Designing a minibinder against a DUF488 family protein

A surface that mixes leucines with charged side chains poses a double problem. A binder gains by shielding the leucines from water, but in doing so it comes close to lysines and acidic residues, which prefer to stay wet or find an opposite charge. The largely helical site considered here is such a surface, on a DUF488 family protein from Senegalia massiliensis.

The target sequence is: MSLLGKIVEFKKRVKSKGTIYIADNTNYLSVKADLYLLCKPYTDSLPKNSALAKELSPSLELYLLKQAKLSKAIFKTDFKEFKEKYLRELQNRIDSINAINDIKHMLNQNNTICLFDNCKLEEYCHLNILGELFQDKGYKVQYIKSKE

The starting design is a 65-residue minibinder: SAEQEEQLRTLDRVLKELYPEETKEEVYEALRIAKPIMLEIAGDSPGMRRGVLRVIDKWQRKVDQ

The predicted pose of the binder on its target:
Amino acid sequence: MSLLGKIVEFKKRVKSKGTIYIADNTNYLSVKADLYLLCKPYTDSLPKNSALAKELSPSLELYLLKQAKLSKAIFKTDFKEFKEKYLRELQNRIDSINAINDIKHMLNQNNTICLFDNCKLEEYCHLNILGELFQDKGYKVQYIKSKE
Amino acid sequence: SAEQEEQLRTLDRVLKELYPEETKEEVYEALRIAKPIMLEIAGDSPGMRRGVLRVIDKWQRKVDQ
Repeated sequence: MSLLGKIVEFKKRVKSKGTIYIADNTNYLSVKADLYLLCKPYTDSLPKNSALAKELSPSLELYLLKQAKLSKAIFKTDFKEFKEKYLRELQNRIDSINAINDIKHMLNQNNTICLFDNCKLEEYCHLNILGELFQDKGYKVQYIKSKE
Repeated sequence: SAEQEEQLRTLDRVLKELYPEETKEEVYEALRIAKPIMLEIAGDSPGMRRGVLRVIDKWQRKVDQ
């Protein structure tokens, strides 16, 4: 490999982007991140070292509808319909667009960000949708395992 | 708080959408699903507990004829 080729390869390696961690309320502090965001439309108190990011959550109505369906086997929607509605909300709310762009900027500056919520049933968790969204944009996403 | 009260009103709207016929069975299912969510919204606040009781009573009265 030529000296020029070595320089080009070195520049590629140094230009790394930050990581998104996906966690829950029990394990979000198990990773070191520059920012911990609770992606929930409401809270009566903030978990330690976190900030509320309503802009990254479903609307209150969509969030509560999901929780009601998960607590009962009455099924009017599936994950596909929930995902479509949630993504539409993110695309149509200016605060959500700005928050996603702010996160992209922080990741491009090699910061780490932990997104979390108490989503015990992973199939219906909006955090999986957020993880896919950033993964599709080319960012690293790591899912933190629940402790057993 | 005013935000917590709005959250309870939003839950009430969601339950009406899921259980629009308000049959005895639907009301019992709505209450069963709603109680843990309402407790999460209310936390330890005594004023919010009174709000929760009002929502429960409202739904229970739909079948108490």

All the complexes described here are predicted, and every effect on binding is computed from those models rather than measured. The starting design, which has no reliably predicted position on the target, serves as the current lead at the outset. Each variant is built on the current lead and compared with it, and all edits are in the binder.

The first variant, V27I+E40K, is predicted to bind better. The binder now takes up a defined position, with its new Lys40, in the second helix, resting against target Tyr42 and Asp44. Ile27, in the same helix, makes no lasting contact. Replacing a negative side chain with a positive one beside an aspartate is a plausible source of the gain, although the two edits are not tested separately. Both are carried forward.

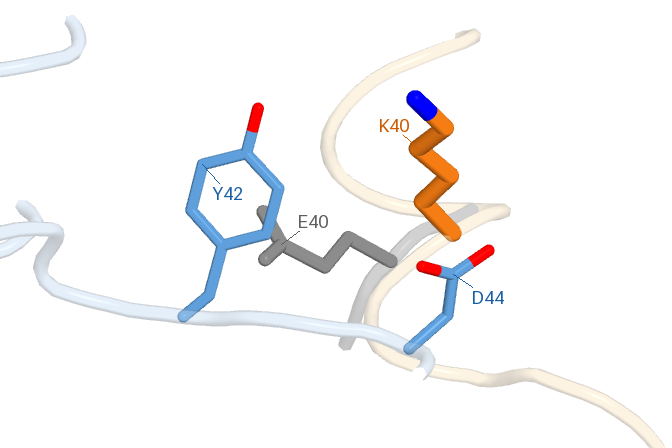
E40K is shown near target Tyr42 and Asp44, with the earlier binder overlaid on the new pose, the old side chain in gray, the new one in orange and target residues in blue. The close-ups each come from a single predicted structure, whose polar contacts are dashed; the text follows the consensus of the predictions, so the two can differ.

With E5R+E22M+Y28R, predicted affinity is much lower. In the current lead, binder Glu5 and Tyr28 have no consistent partner on the target, while Glu22, in the loop between the first two helices, forms a salt bridge with target Lys72. Methionine cannot make that charge pair, and the three edits together make the binder considerably more positive. The variant cannot be placed reliably, so the cause stays open.

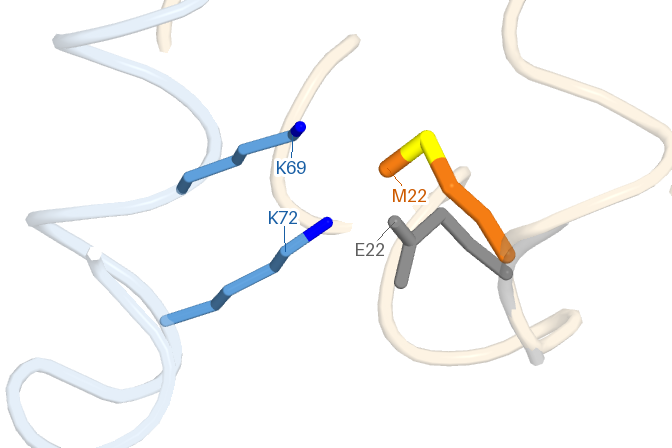
E22M is overlaid on the earlier design's pose, beside target Lys69 and Lys72.

T10I+V14Q+E22K is predicted to diminish binding sharply, leaving no dependable model of the complex. On the binder's first helix, Thr10 normally lies against target Leu60 and Glu61, and Val14 against Glu61, Leu64 and Leu65. Glutamine would bring a polar amide between those last two leucines, isoleucine would add bulk at position 10, and Lys22 could repel target Lys72. Any of these might contribute.

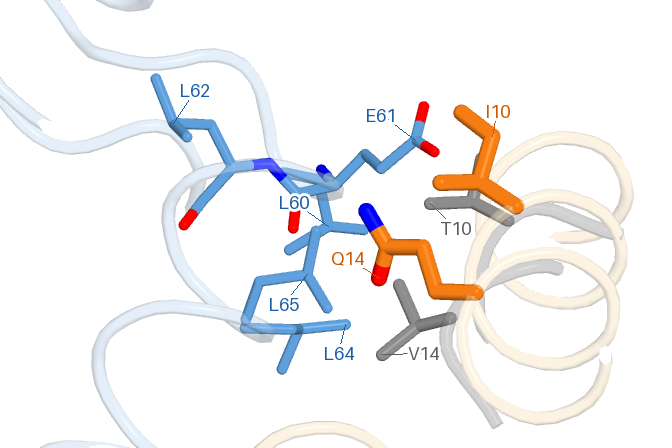
V14Q and T10I are overlaid on the earlier pose, with target Leu60, Glu61, Leu62, Leu64 and Leu65.

The combination E17L+I33H+M38F is computed to be strongly unfavorable. Binder Glu17 touches target Leu65 but also sits near the like charge of Glu61, so leucine looks reasonable there. However, histidine puts a polar ring where binder Ile33 meets target Gln67, and phenylalanine puts a rigid one where the flexible Met38 grazes target Leu60 and Leu64. The variant has no settled position, which hides any benefit from an individual edit.

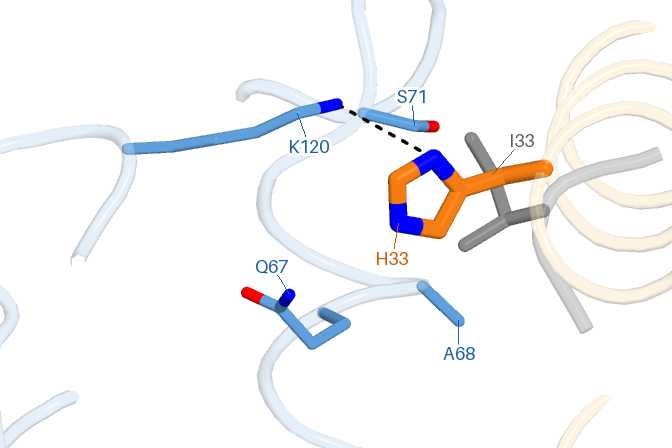
I33H is shown with target Gln67, Ala68, Ser71 and Lys120.

I41Y, a single edit, is predicted to be very damaging. Ile41, on the binder's second helix, fits against target Tyr42 and Leu60, and with tyrosine in its place the predicted docking becomes unreliable. The likely reading is that this spot suits a compact aliphatic group and cannot accommodate a long aromatic side chain tipped with a hydroxyl.

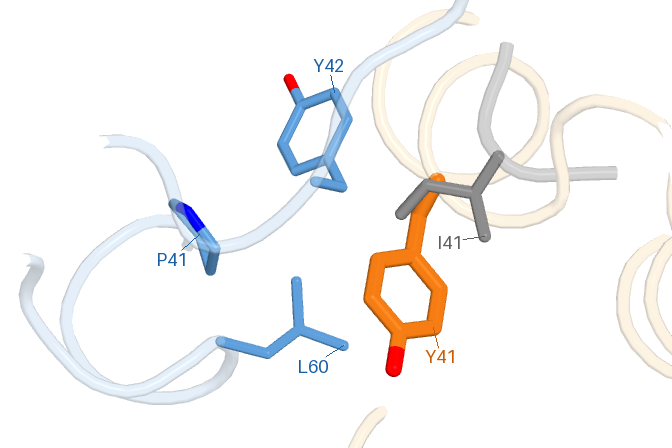
I41Y appears alongside target Pro41, Tyr42 and Leu60.

For L18I+I37F+M38N, predicted affinity is far lower. In the current lead, binder Leu18 contacts target Leu65, Ile37 contacts target Tyr42 and Leu64, and Met38 brushes the target's Leu60 and Leu64. The edits move a branch point, add a ring and introduce a polar amide along this oily face, and no clear binding arrangement survives. A poorer fit is plausible, but it cannot be assigned to one edit.

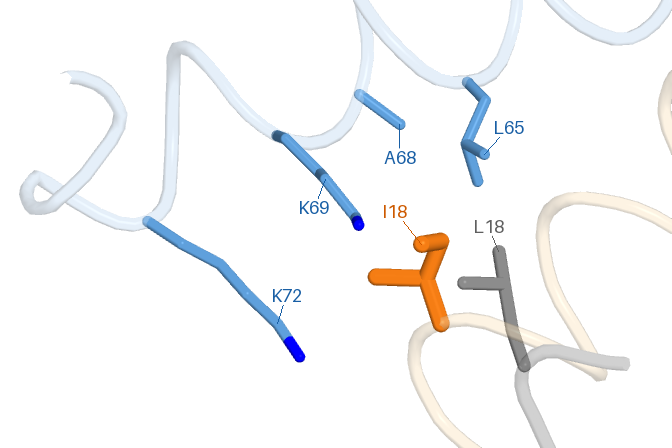
L18I is shown with target Leu65, Ala68, Lys69 and Lys72.

K16E+E17K+E22M is predicted to boost binding greatly. Where binder Glu17 faced a like charge, Lys17 forms a salt bridge with target Glu61 and still lies against Leu65. Lysine suits such a spot because it carries its charge at the end of a hydrocarbon stem. Binder position 16 has no persistent contact before or after.

In the binder's loop, Met22 gives up the salt bridge to target Lys72 and only skims Ala68 and Lys69. Meanwhile, target Lys69 gains a contact with binder Leu18 and a salt bridge with binder Glu21. Turning repulsion into attraction at position 17 is an appealing explanation, though it is not isolated. The result also shows that E22M, seen earlier in an unfavorable combination, is acceptable in other company. All three edits join the current lead.

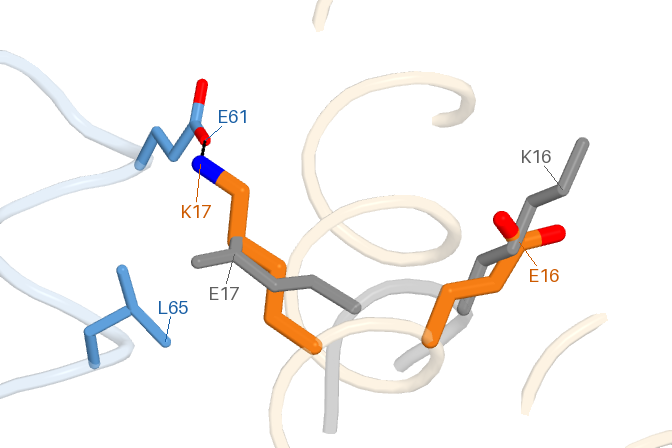
E17K and K16E are shown with target Glu61 and Leu65.

The V14T variant is predicted to bind much worse. Binder Val14 nestles among target Glu61, Leu64 and Leu65, and threonine keeps nearly the same shape while exchanging a methyl group for a hydroxyl. That is enough to make the binder's placement uncertain, probably because a hydroxyl is costly to bury beside leucines.

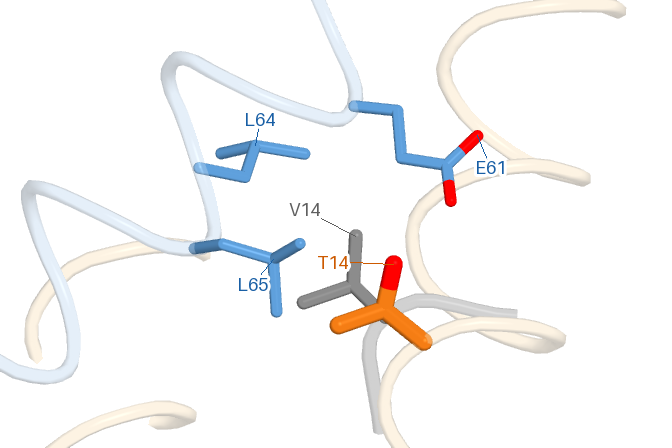
V14T is overlaid on the earlier pose, among target Glu61, Leu64 and Leu65.

At the same position, V14P is computed to be highly unfavorable. No trustworthy complex emerges to show what becomes of valine's contacts. Proline is nonpolar, but it lacks the backbone hydrogen that a helix needs for hydrogen bonding, so it may distort the very stretch that faces target Leu64 and Leu65.

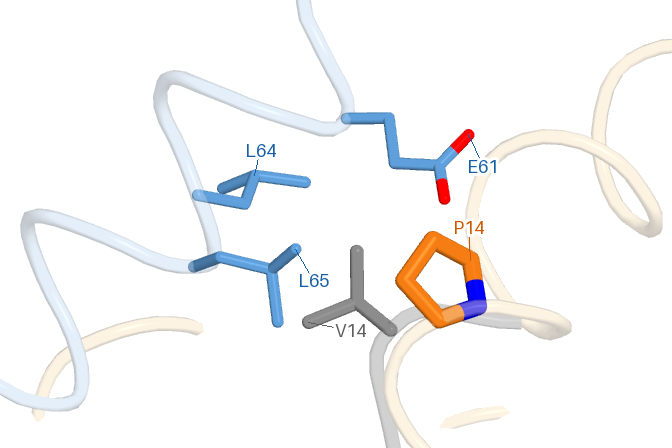
V14P is overlaid on the earlier pose, next to target Glu61, Leu64 and Leu65.

Q7E+E21Q+I33P is predicted to be severely damaging, and the binder again lacks a well-defined position. Glutamate adds a charge where binder Gln7 meets target Leu60, and glutamine removes the charge that pairs binder Glu21 with target Lys69. Proline replaces Ile33, which leans on target Gln67, and may bend the second helix. Each is a credible cost, and this variant does not separate them.

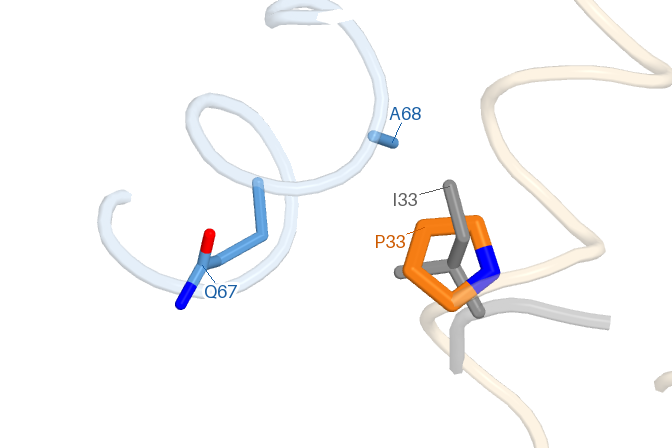
I33P is shown near target Gln67 and Ala68.

With K17R+M22E, predicted affinity is much lower. Binder Arg17 keeps the salt bridge to target Glu61 but loses lysine's contact with Leu65. Binder Glu22 regains its bridge to target Lys72, while Leu18 and Glu21 both lose hold of target Lys69. The Lys69 contacts thus arrive with Met22 and leave with it, which suggests that reaching for Lys72 competes with them. Position 17 changes on both occasions, however, so it may share responsibility.

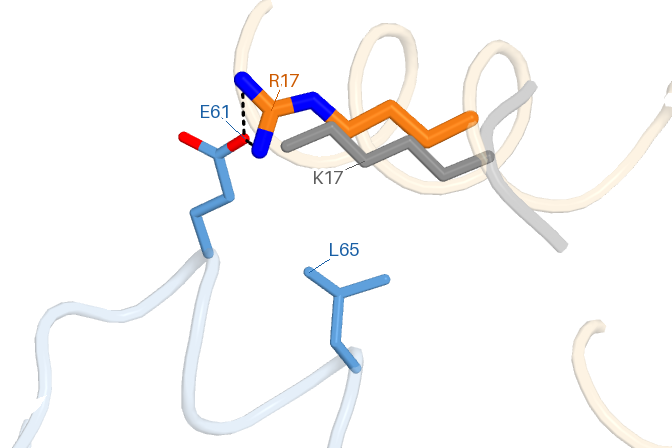
K17R is shown with target Glu61 and Leu65.

The pair E21K+I37A is predicted to diminish binding steeply. Lysine at binder position 21 puts a positive charge where glutamate paired with target Lys69. Alanine removes most of the side chain with which binder Ile37 reaches target Tyr42, Leu64 and Gln67. Repulsion, lost packing or both could explain why no convincing docked arrangement is found.

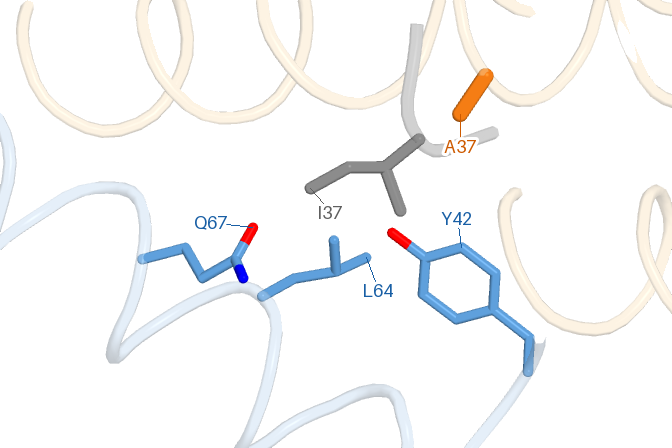
I37A appears with target Tyr42, Leu64 and Gln67.

Q7V+V14W+E26Q gives a variant that is predicted to bind far worse. Binder Trp14 still touches target Glu61, Leu64 and Leu65, and adds a hydrogen bond to the Glu61 backbone. Binder Gln26 trades glutamate's salt bridge with target Lys72 for contacts with Ile74 and Phe75, including a hydrogen bond to the Ile74 backbone. Binder Met22 and Glu29 also reach Phe75, and Glu29 hydrogen bonds to target Ser71.

Against these additions, binder position 7 loses target Leu60, binder Lys17 and Leu18 both lose target Leu65, and Leu18 also leaves target Lys69. Perhaps the bulky tryptophan levers the first helix away, though the other edits may matter too. New contacts need not make up for the ones they displace.

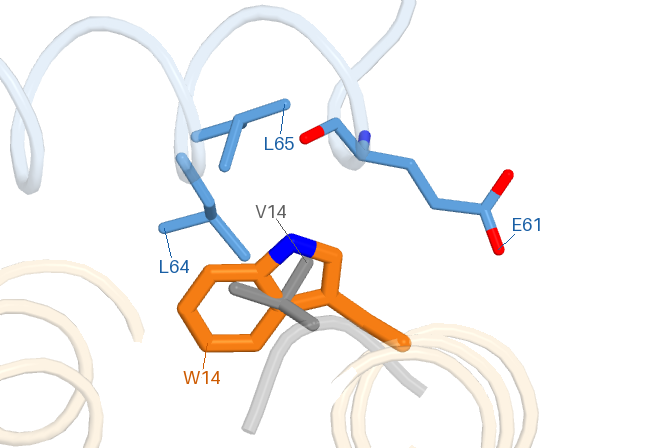
V14W is shown among target Glu61, Leu64 and Leu65.

L11V is computed to be very unfavorable. Binder Leu11 has no sustained contact with the target, yet shortening it leaves the whole docking in doubt. The contacts do not explain this. Leucine may support the binder's own fold, and valine is both smaller and less comfortable in a helix.

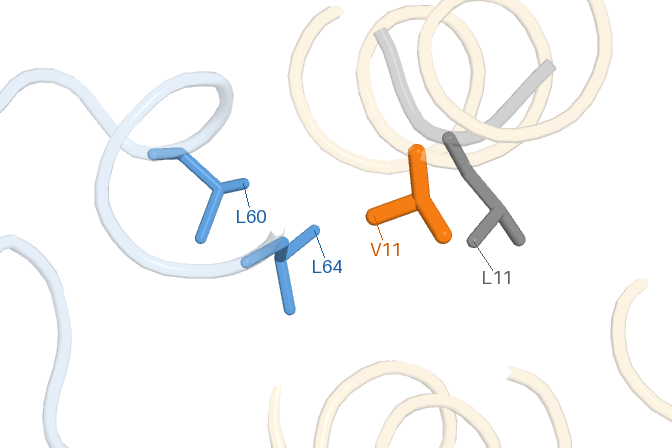
L11V is shown with target Leu60 and Leu64.

A34L is predicted to be advantageous. Ala34, on the binder's second helix, makes no regular contact, whereas leucine reaches target Leu64 and Ala68. Binder Met38, a helical turn away, also settles against Leu64. The gain belongs to this one edit, and probably comes from filling unused space beside a nonpolar patch. Leu34 becomes part of the current lead.

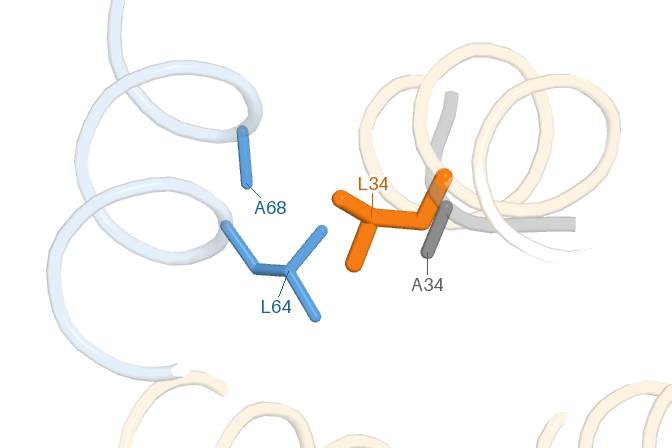
A34L is shown beside target Leu64 and Ala68.

Q7I is predicted to be tolerated, with binding essentially unchanged. Isoleucine rests on target Leu60 as glutamine did, while the salt bridge between binder Glu3 and target Lys54 disappears. A more hydrophobic contact may roughly offset that loss. The current lead keeps Gln7.

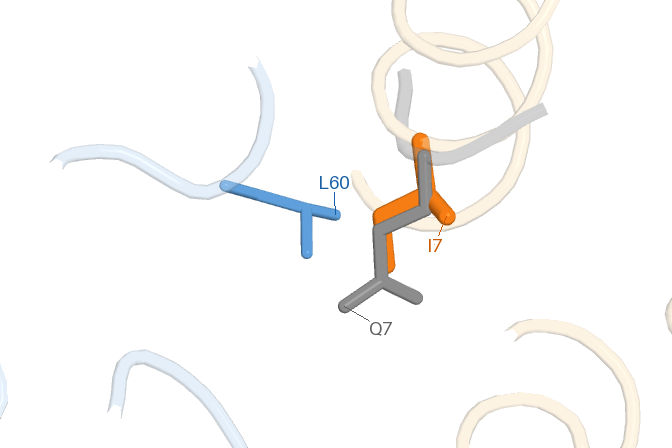
Q7I is shown next to target Leu60.

The best design overall carries K16E+E17K+E22M+V27I+A34L+E40K. It has a confidently modelled interface and is predicted to bind far better than the starting design.

Its sequence is: SAEQEEQLRTLDRVLEKLYPEMTKEEIYEALRILKPIMLKIAGDSPGMRRGVLRVIDKWQRKVDQ

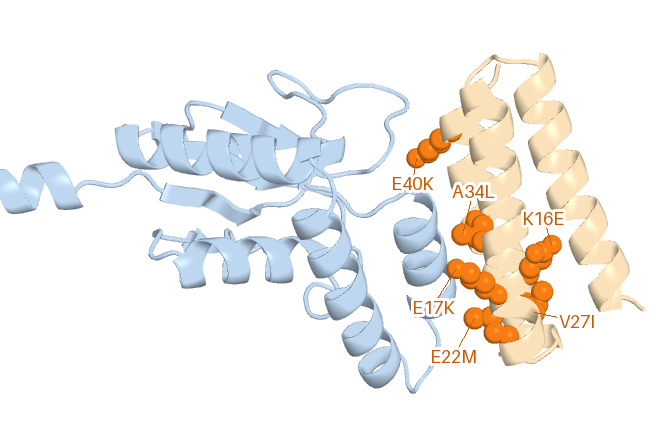
The whole final complex is shown with the target in pale blue, the binder in pale orange and the side chains that differ from the start as orange spheres.

The predictions favor a binder that covers target Leu60, Leu64 and Leu65 with closely fitted aliphatic side chains from two helices. On the first helix, that means a small nonpolar Val14 together with Leu18, supported by Gln7 and Thr10 against target Leu60. Position 7 also accepts isoleucine. On the second, Leu34 and Met38 cover target Leu64, while Ile33, Ile37 and Ile41 run along target Gln67, Tyr42 and Leu60.

Around this core, the models favor complementary charges: binder Arg13 and Lys17 for target Glu61, binder Glu21 for target Lys69, binder Glu3 for target Lys54, and binder Lys40 beside target Asp44. A salt bridge to target Lys72 appears dispensable. The clearest things to avoid are threonine or proline at binder position 14, tyrosine at 41 and valine at 11. Combined edits also caution, less firmly, against a bulky residue at 14, a large change of size at 37, and like charges facing each other across the interface.